The target is the bacterial CRISPR system Cms protein Csm2: MDKIEFWKDREKKIIDPELFSKKAENFALEIAKDNQQFKGVNKRTQLRKFFDEIVSLNMQAKTSPHGWENILPLVHMVTAKAAYAKGRKLISDNFLNFIKASVNQVEEPCDLDVFNSFFESFIGFYRLHGPNN

The starting nanobody, numbered sequentially along its chain, is: QVQLVESGGGLVRTGGSLRLSCAASGSVTSTYLMKWYRQAPGLQREWIATILSKDVKAYASSVEGRFTGSRENEETVYLYLNNLEPEDTAVYYCEVFKPFTVTSYWGQGTQVTVSS

All structures and outcomes here are computed rather than measured, so real binding may differ.

## Variant 1

Is it correct to say that D55K/Y59R outperforms the starting design in binding Csm2? No, it is predicted to underperform. Both changes make CDR2 more positive, but neither design settles into a reliable pose, so contacts cannot explain the difference. The starting design remains the reference, the best design so far.

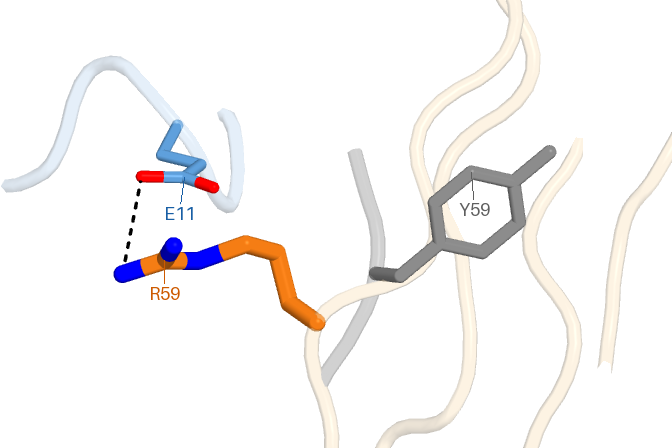
Y59R near target E11, with the old binder laid onto the new pose, the old side chain gray, the new one orange and target residues blue. Dashes in these pictures mark polar contacts in a single prediction; only those that persist from model to model count as bonds in the text.

## Variant 2

Would T31R/F97W/P99G make the binder better? Probably, yes, and a credible pose emerges. In CDR1, R31 forms a salt bridge with target E120. In CDR3, W97 rests on target F125, while G99 grazes target E120, S121 and G124. Charge pairing, a larger aromatic surface and a freer backbone could each contribute. All three changes enter the reference.

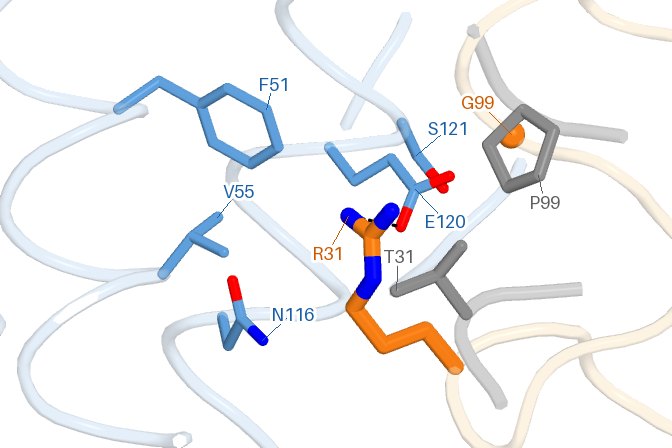
T31R and P99G with target N116, E120 and S121.

## Variant 3

Relative to the reference, is D55E/K98I a tighter or a looser binder? Tighter, the prediction says. Position 55 trades a salt bridge with target K13 for glancing contact with K12, K13 and C110. In CDR3, K98 had no steady partner, and I98 only brushes target E120. Binder V56 gains packing on target V114, which may offset the lost bridge. Both changes are kept.

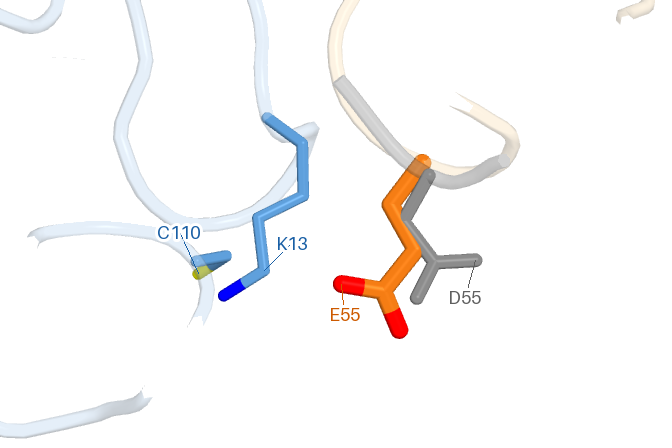
D55E with target K13 and C110.

## Variant 4

Does R31T/L33Y/A58V/W97M outperform the reference? No, it is predicted to fall far short, with no dependable pose. T31 cannot form R31's salt bridge with target E120, and M97 removes the ring lying on target F125. Larger side chains may also crowd the places where binder L33 meets target F20 and binder A58 meets target I15 and P17.

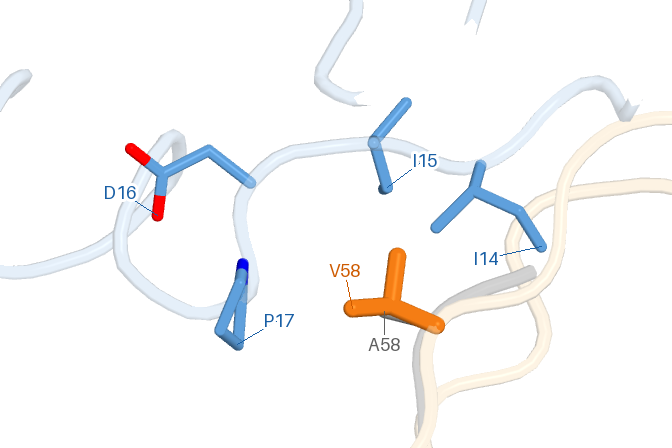
A58V beside target I15 and P17, laid onto the reference pose.

## Variant 5

Would L52M/F100N/V102R improve the binder? Probably not; it looks far worse and has no convincing pose. Binder L52 lay against target F20 and V114, F100 against R48, F51, E120 and I123, and V102 against G124 and F125. Placing polar asparagine and charged arginine at the two CDR3 packing sites plausibly costs more than the milder CDR2 swap.

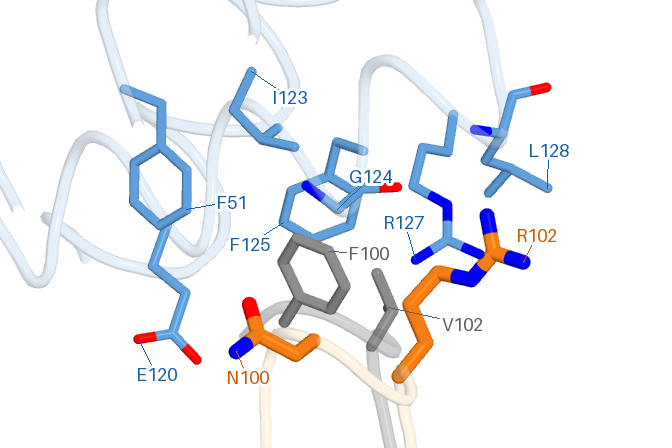
F100N and V102R with target F51, I123 and F125, laid onto the reference pose.

## Variant 6

Is G99P/F100W a tighter or a looser binder than the reference? Much looser, by prediction, and its placement becomes uncertain. Proline stiffens the loop where G99 skimmed the target helix, possibly disturbing the backbone hydrogen bond from binder F100 to target E120. Tryptophan may also be too large for F100's site.

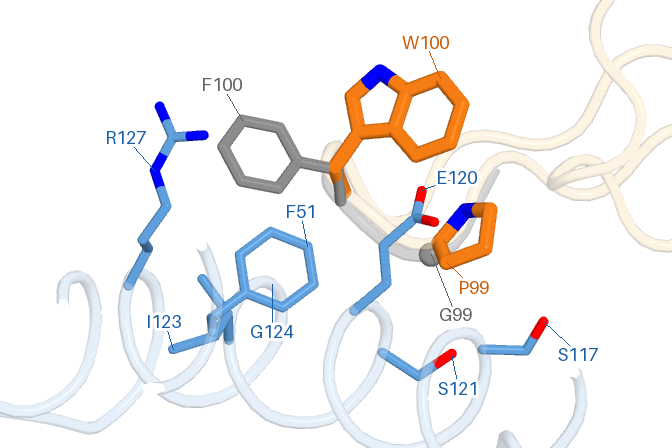
G99P and F100W with target F51, E120 and I123, laid onto the reference pose.

## Variant 7

Is it correct that S30N/L33Q/V56I/F100Y outperforms the reference? No, it is expected to underperform. N30 loses serine's hydrogen bond to target K62, and Q33 puts a polar group on target F20. Y100 keeps its packing and gains a hydrogen bond to target R48, but loses the backbone bond to E120.

Binder I56 adds contact with target C110 and binder E64 pairs with target K8, while binder L52 leaves target V114. The gains apparently do not cover the losses.

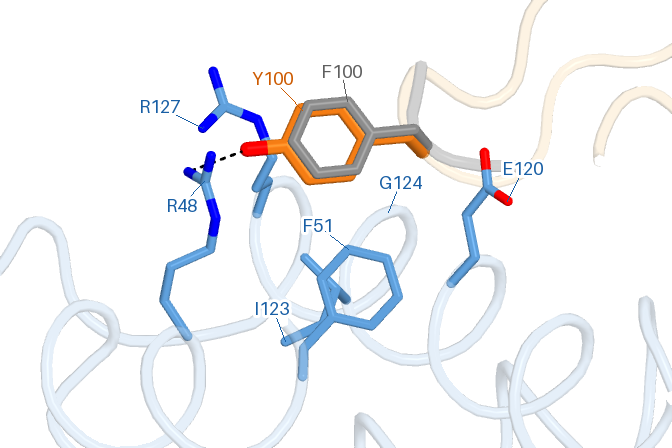
F100Y with target R48, F51 and E120.

## Variant 8

Would R31K/V56P/F100W make the binder better? Probably not; it looks much worse, and no trustworthy pose remains. Lysine keeps the charge but may not reach target E120 as arginine does. Proline constrains CDR2 where V56 nestled against target W7, I15 and V114. Tryptophan at 100 again accompanies a lost pose, though it has not been tried alone.

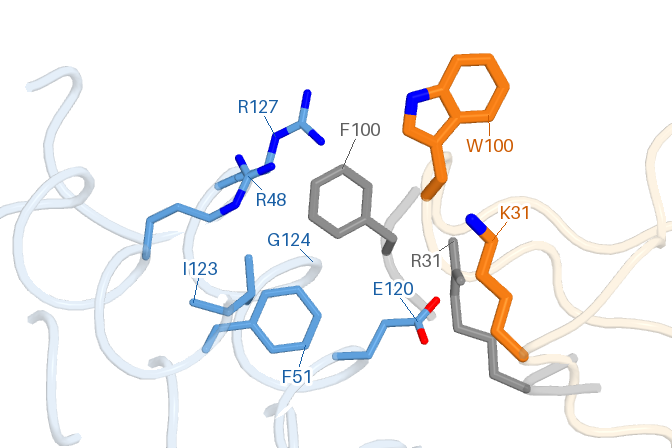
R31K and F100W with target R48, F51 and E120, laid onto the reference pose.

## Variant 9

Compared with the reference, does V102L bind more tightly or more loosely? More tightly, as modelled. Leucine keeps valine's contacts with target G124 and F125 and extends to L128. The gain belongs to this one change, probably because the longer side chain covers more of a hydrophobic patch. L102 joins the reference.

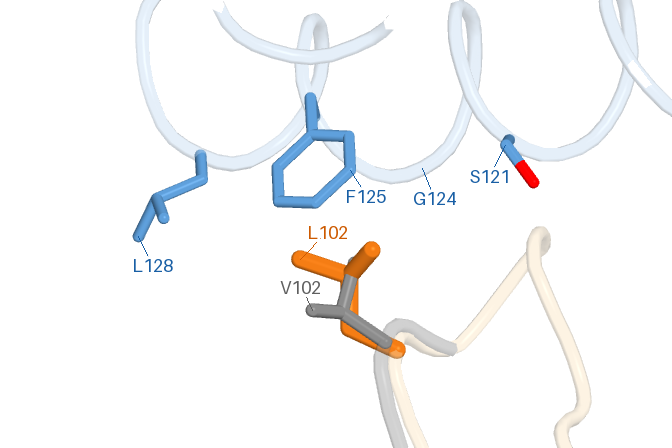
V102L with target G124, F125 and L128.

## Variant 10

Does S30D/R31M/F100Q/L102F outperform the reference? No, it is predicted to do far worse, in a different pose. D30 and M31 have no steady contacts, so the salt bridge to target E120 is gone. CDR3 relocates: Q100 meets target I15 and P17, while F102 lies on target W7, I15, C110, D113 and V114. These new contacts seem a poor substitute for the old ones.

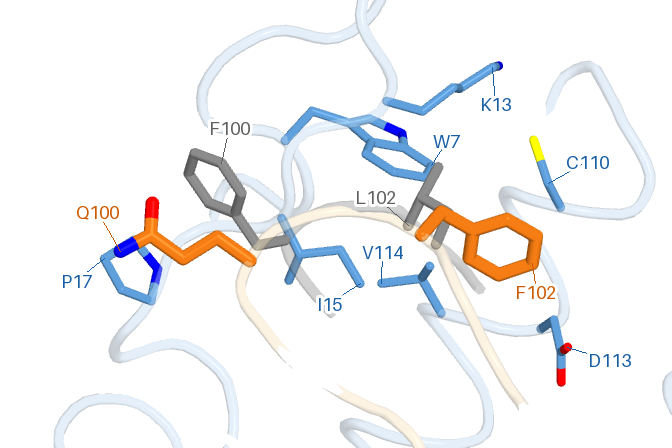
F100Q and L102F with target W7, I15 and P17, with the old binder laid onto the new pose.

## Variant 11

Would S30W/I98N/F100Q be an improvement? Probably not; it looks worse. S30 only grazed target K62, whereas W30 spreads across target V55, N58, M59, K62 and N116. N98, like I98, just brushes target E120. However, Q100 keeps only packing on E120 from phenylalanine's broad site, and binder L102 loses target L128. The weakened CDR3 packing may outweigh the added CDR1 surface.

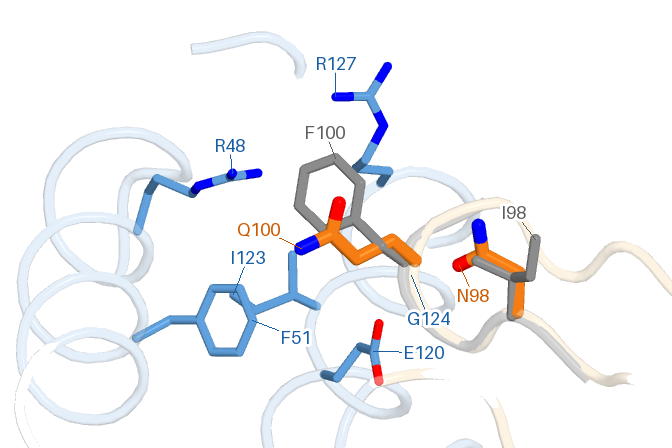
I98N and F100Q with target F51, E120 and I123.

## Variant 12

Is S30P/R31F/I98V tighter or looser than the reference? Far looser, according to the prediction. F31 merely skims target K62, N116 and E120, with no charge to pair. P30 has no steady contact, and V98 stays marginal. Binder A58 loses target I15, and binder F100 exchanges packing on target F51 for R127. The missing salt bridge is a likely contributor.

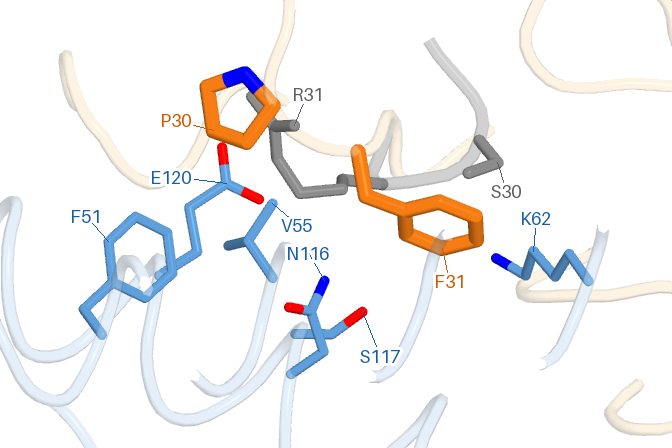
S30P and R31F with target K62, N116 and E120.

## Variant 13

Is it correct that V56T/I98L/G99Y/F100R outperforms the reference? Yes, it is predicted to, and the pose shifts. T56 trades valine's packing on target W7, I15 and V114 for contact with C110 and a hydrogen bond to D113. Y99 lies on target E120 and S121, which glycine only grazed, and hydrogen bonds to S117. L98 has no steady contact. R100 gives up phenylalanine's packing and sits near the like charge of target R127, so it may be tolerated rather than helpful.

Elsewhere, binder S53 hydrogen bonds to target D113, binder W47 reaches target I15, and binder E55 reaches target K62. Binder L52 leaves target D113, and binder K57 loses its backbone bonds to target K13 and I15. All four changes carry forward together.

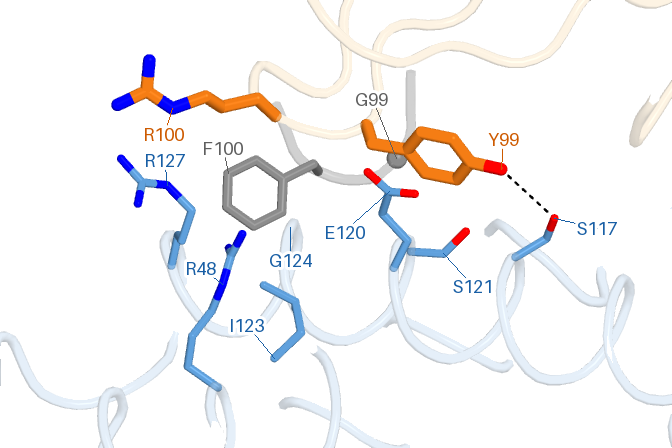
G99Y and F100R with target S117, E120, S121 and R127.

## Variant 14

Would S53Q/T56I/Y59E/Y99I make the binder better? Probably not; it looks far worse and lacks a reliable pose. The changes remove the hydroxyls of binder S53 and T56, both bonded to target D113, and that of binder Y99 beside target S117. Binder Y59 packed on target K13 and made backbone bonds to K13 and I15, which glutamate might unsettle.

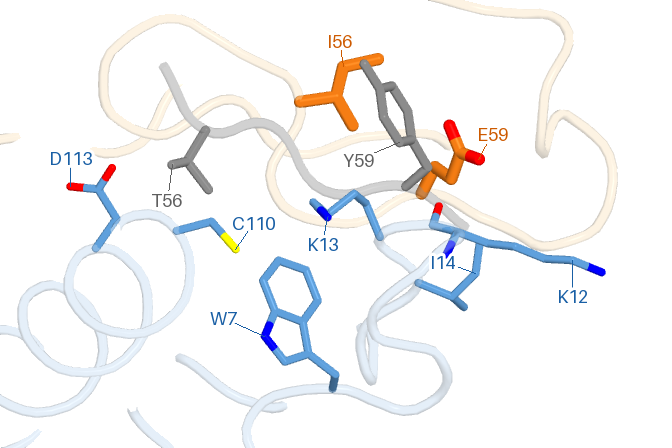
T56I and Y59E with target K13, C110 and D113, laid onto the reference pose.

## Variant 15

Relative to the reference, is R31L/S53F/Y99W/R100M tighter or looser? Much looser in the prediction, with no clear placement. M100 removes the like charge near target R127, but L31 cannot pair with target E120, F53 cannot hydrogen bond to target D113, and W99 lacks the hydroxyl for target S117. Hydrophobic bulk appears ill suited to these polar partners.

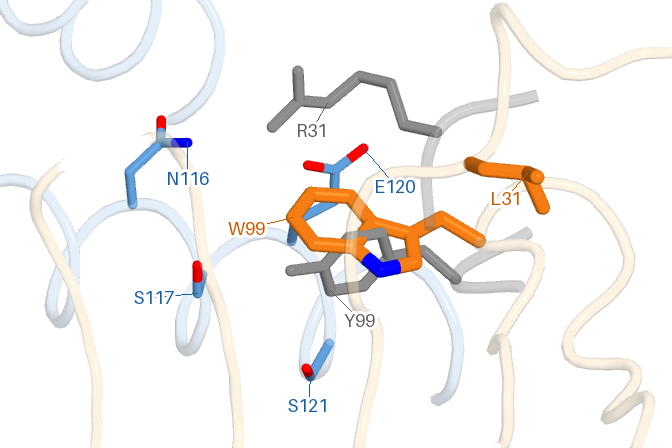
R31L and Y99W with target S117 and E120, laid onto the reference pose.

## Variant 16

Does Y99G/R100F/L102Y outperform the reference? No, it is expected to underperform badly, without a dependable pose. G99 and F100 served earlier designs, but restoring them removes Y99's contacts with target S117, E120 and S121, and may not suit the shifted pose. Y102 also brings a polar tip to the patch around target F125.

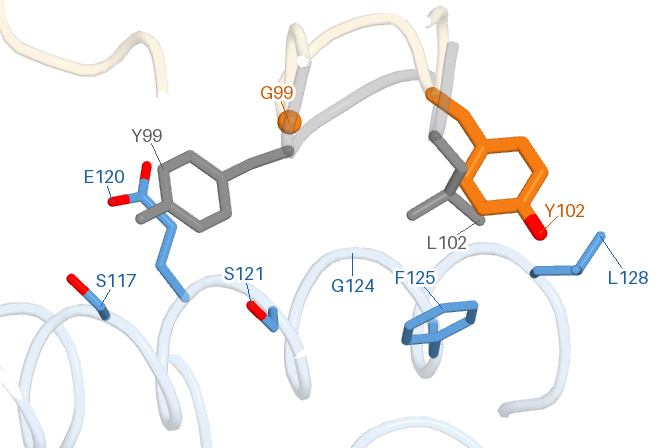
Y99G and L102Y with target S117, S121 and F125, laid onto the reference pose.

## Variant 17

Would L102Y alone improve the binder? Probably not; it looks far worse. Tyrosine still packs on target G124, F125 and L128, and even adds a hydrogen bond to the G124 backbone. The contacts do not explain the drop, though a rigid ring may fit less well than leucine. This change could account for much of the previous result.

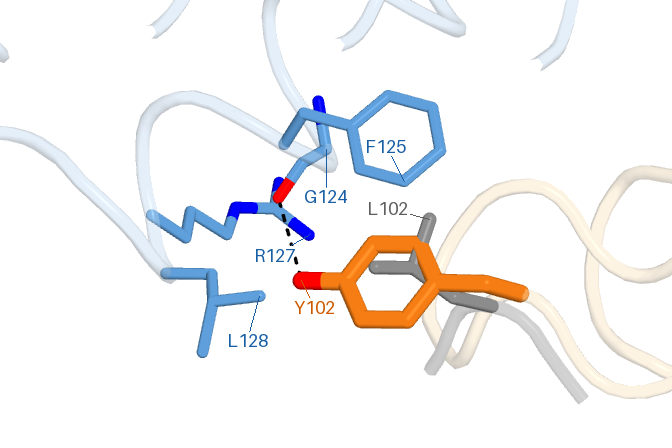
L102Y with target G124, F125 and L128.

## Variant 18

Is T56V a tighter or a looser binder than the reference? Far looser, as computed, and the pose is no longer reliable. Valine is about threonine's size but lacks the hydroxyl that bonds to target D113. It served in the earlier pose, so the shifted arrangement seems to depend on this hydrogen bond.

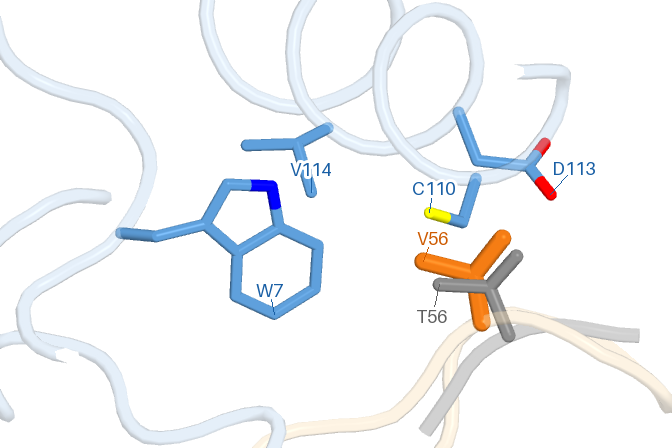
T56V with target C110 and D113, laid onto the reference pose.

## What Csm2 wants from a binder

The best design overall is variant 13, which has a confident modelled interface and is predicted to be far better than the start: QVQLVESGGGLVRTGGSLRLSCAASGSVTSRYLMKWYRQAPGLQREWIATILSKETKAYASSVEGRFTGSRENEETVYLYLNNLEPEDTAVYYCEVWLYRTLTSYWGQGTQVTVSS

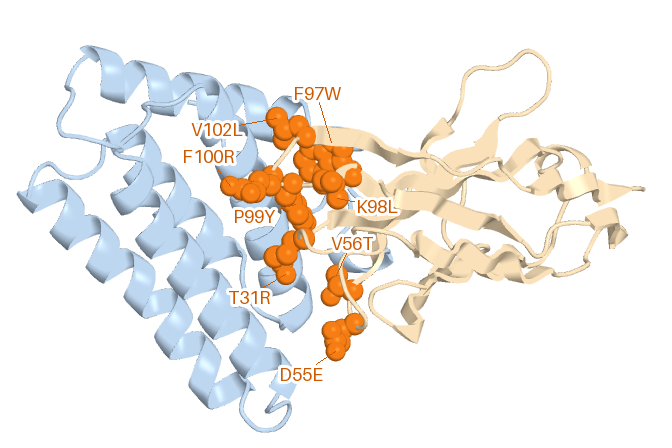
The final complex, with the target pale blue, the binder pale orange and side chains that differ from the start as orange spheres.

The predictions favor small hydroxyl side chains facing target D113, particularly binder T56, supported by S53. They also favor leucine at 102 on target G124, F125 and L128, over both valine and tyrosine. Positions 56 and 102 have the clearest evidence, because each was changed alone.

Grouped changes suggest keeping binder R31 for its salt bridge with target E120, Y99 for hydrogen bonding to S117 and packing on E120 and S121, and W97 for covering S121 and F125. Around these, binder L33 and L52 provide hydrophobic contact with target F20, and W47 and A58 with target I15. Binder Y59 bonds to the backbone of the target's K13–I15 loop, while binder E55 and E64 pair with target K62 and K12, respectively.

The predictions discourage replacing R31, removing the hydroxyl at 56, or putting an aromatic ring at 102. Position 100 depends on context: phenylalanine packs broadly in the earlier pose, while the final one tolerates arginine near a like charge. An added contact is no guarantee of better predicted binding, and a residue suited to one pose may not suit the next.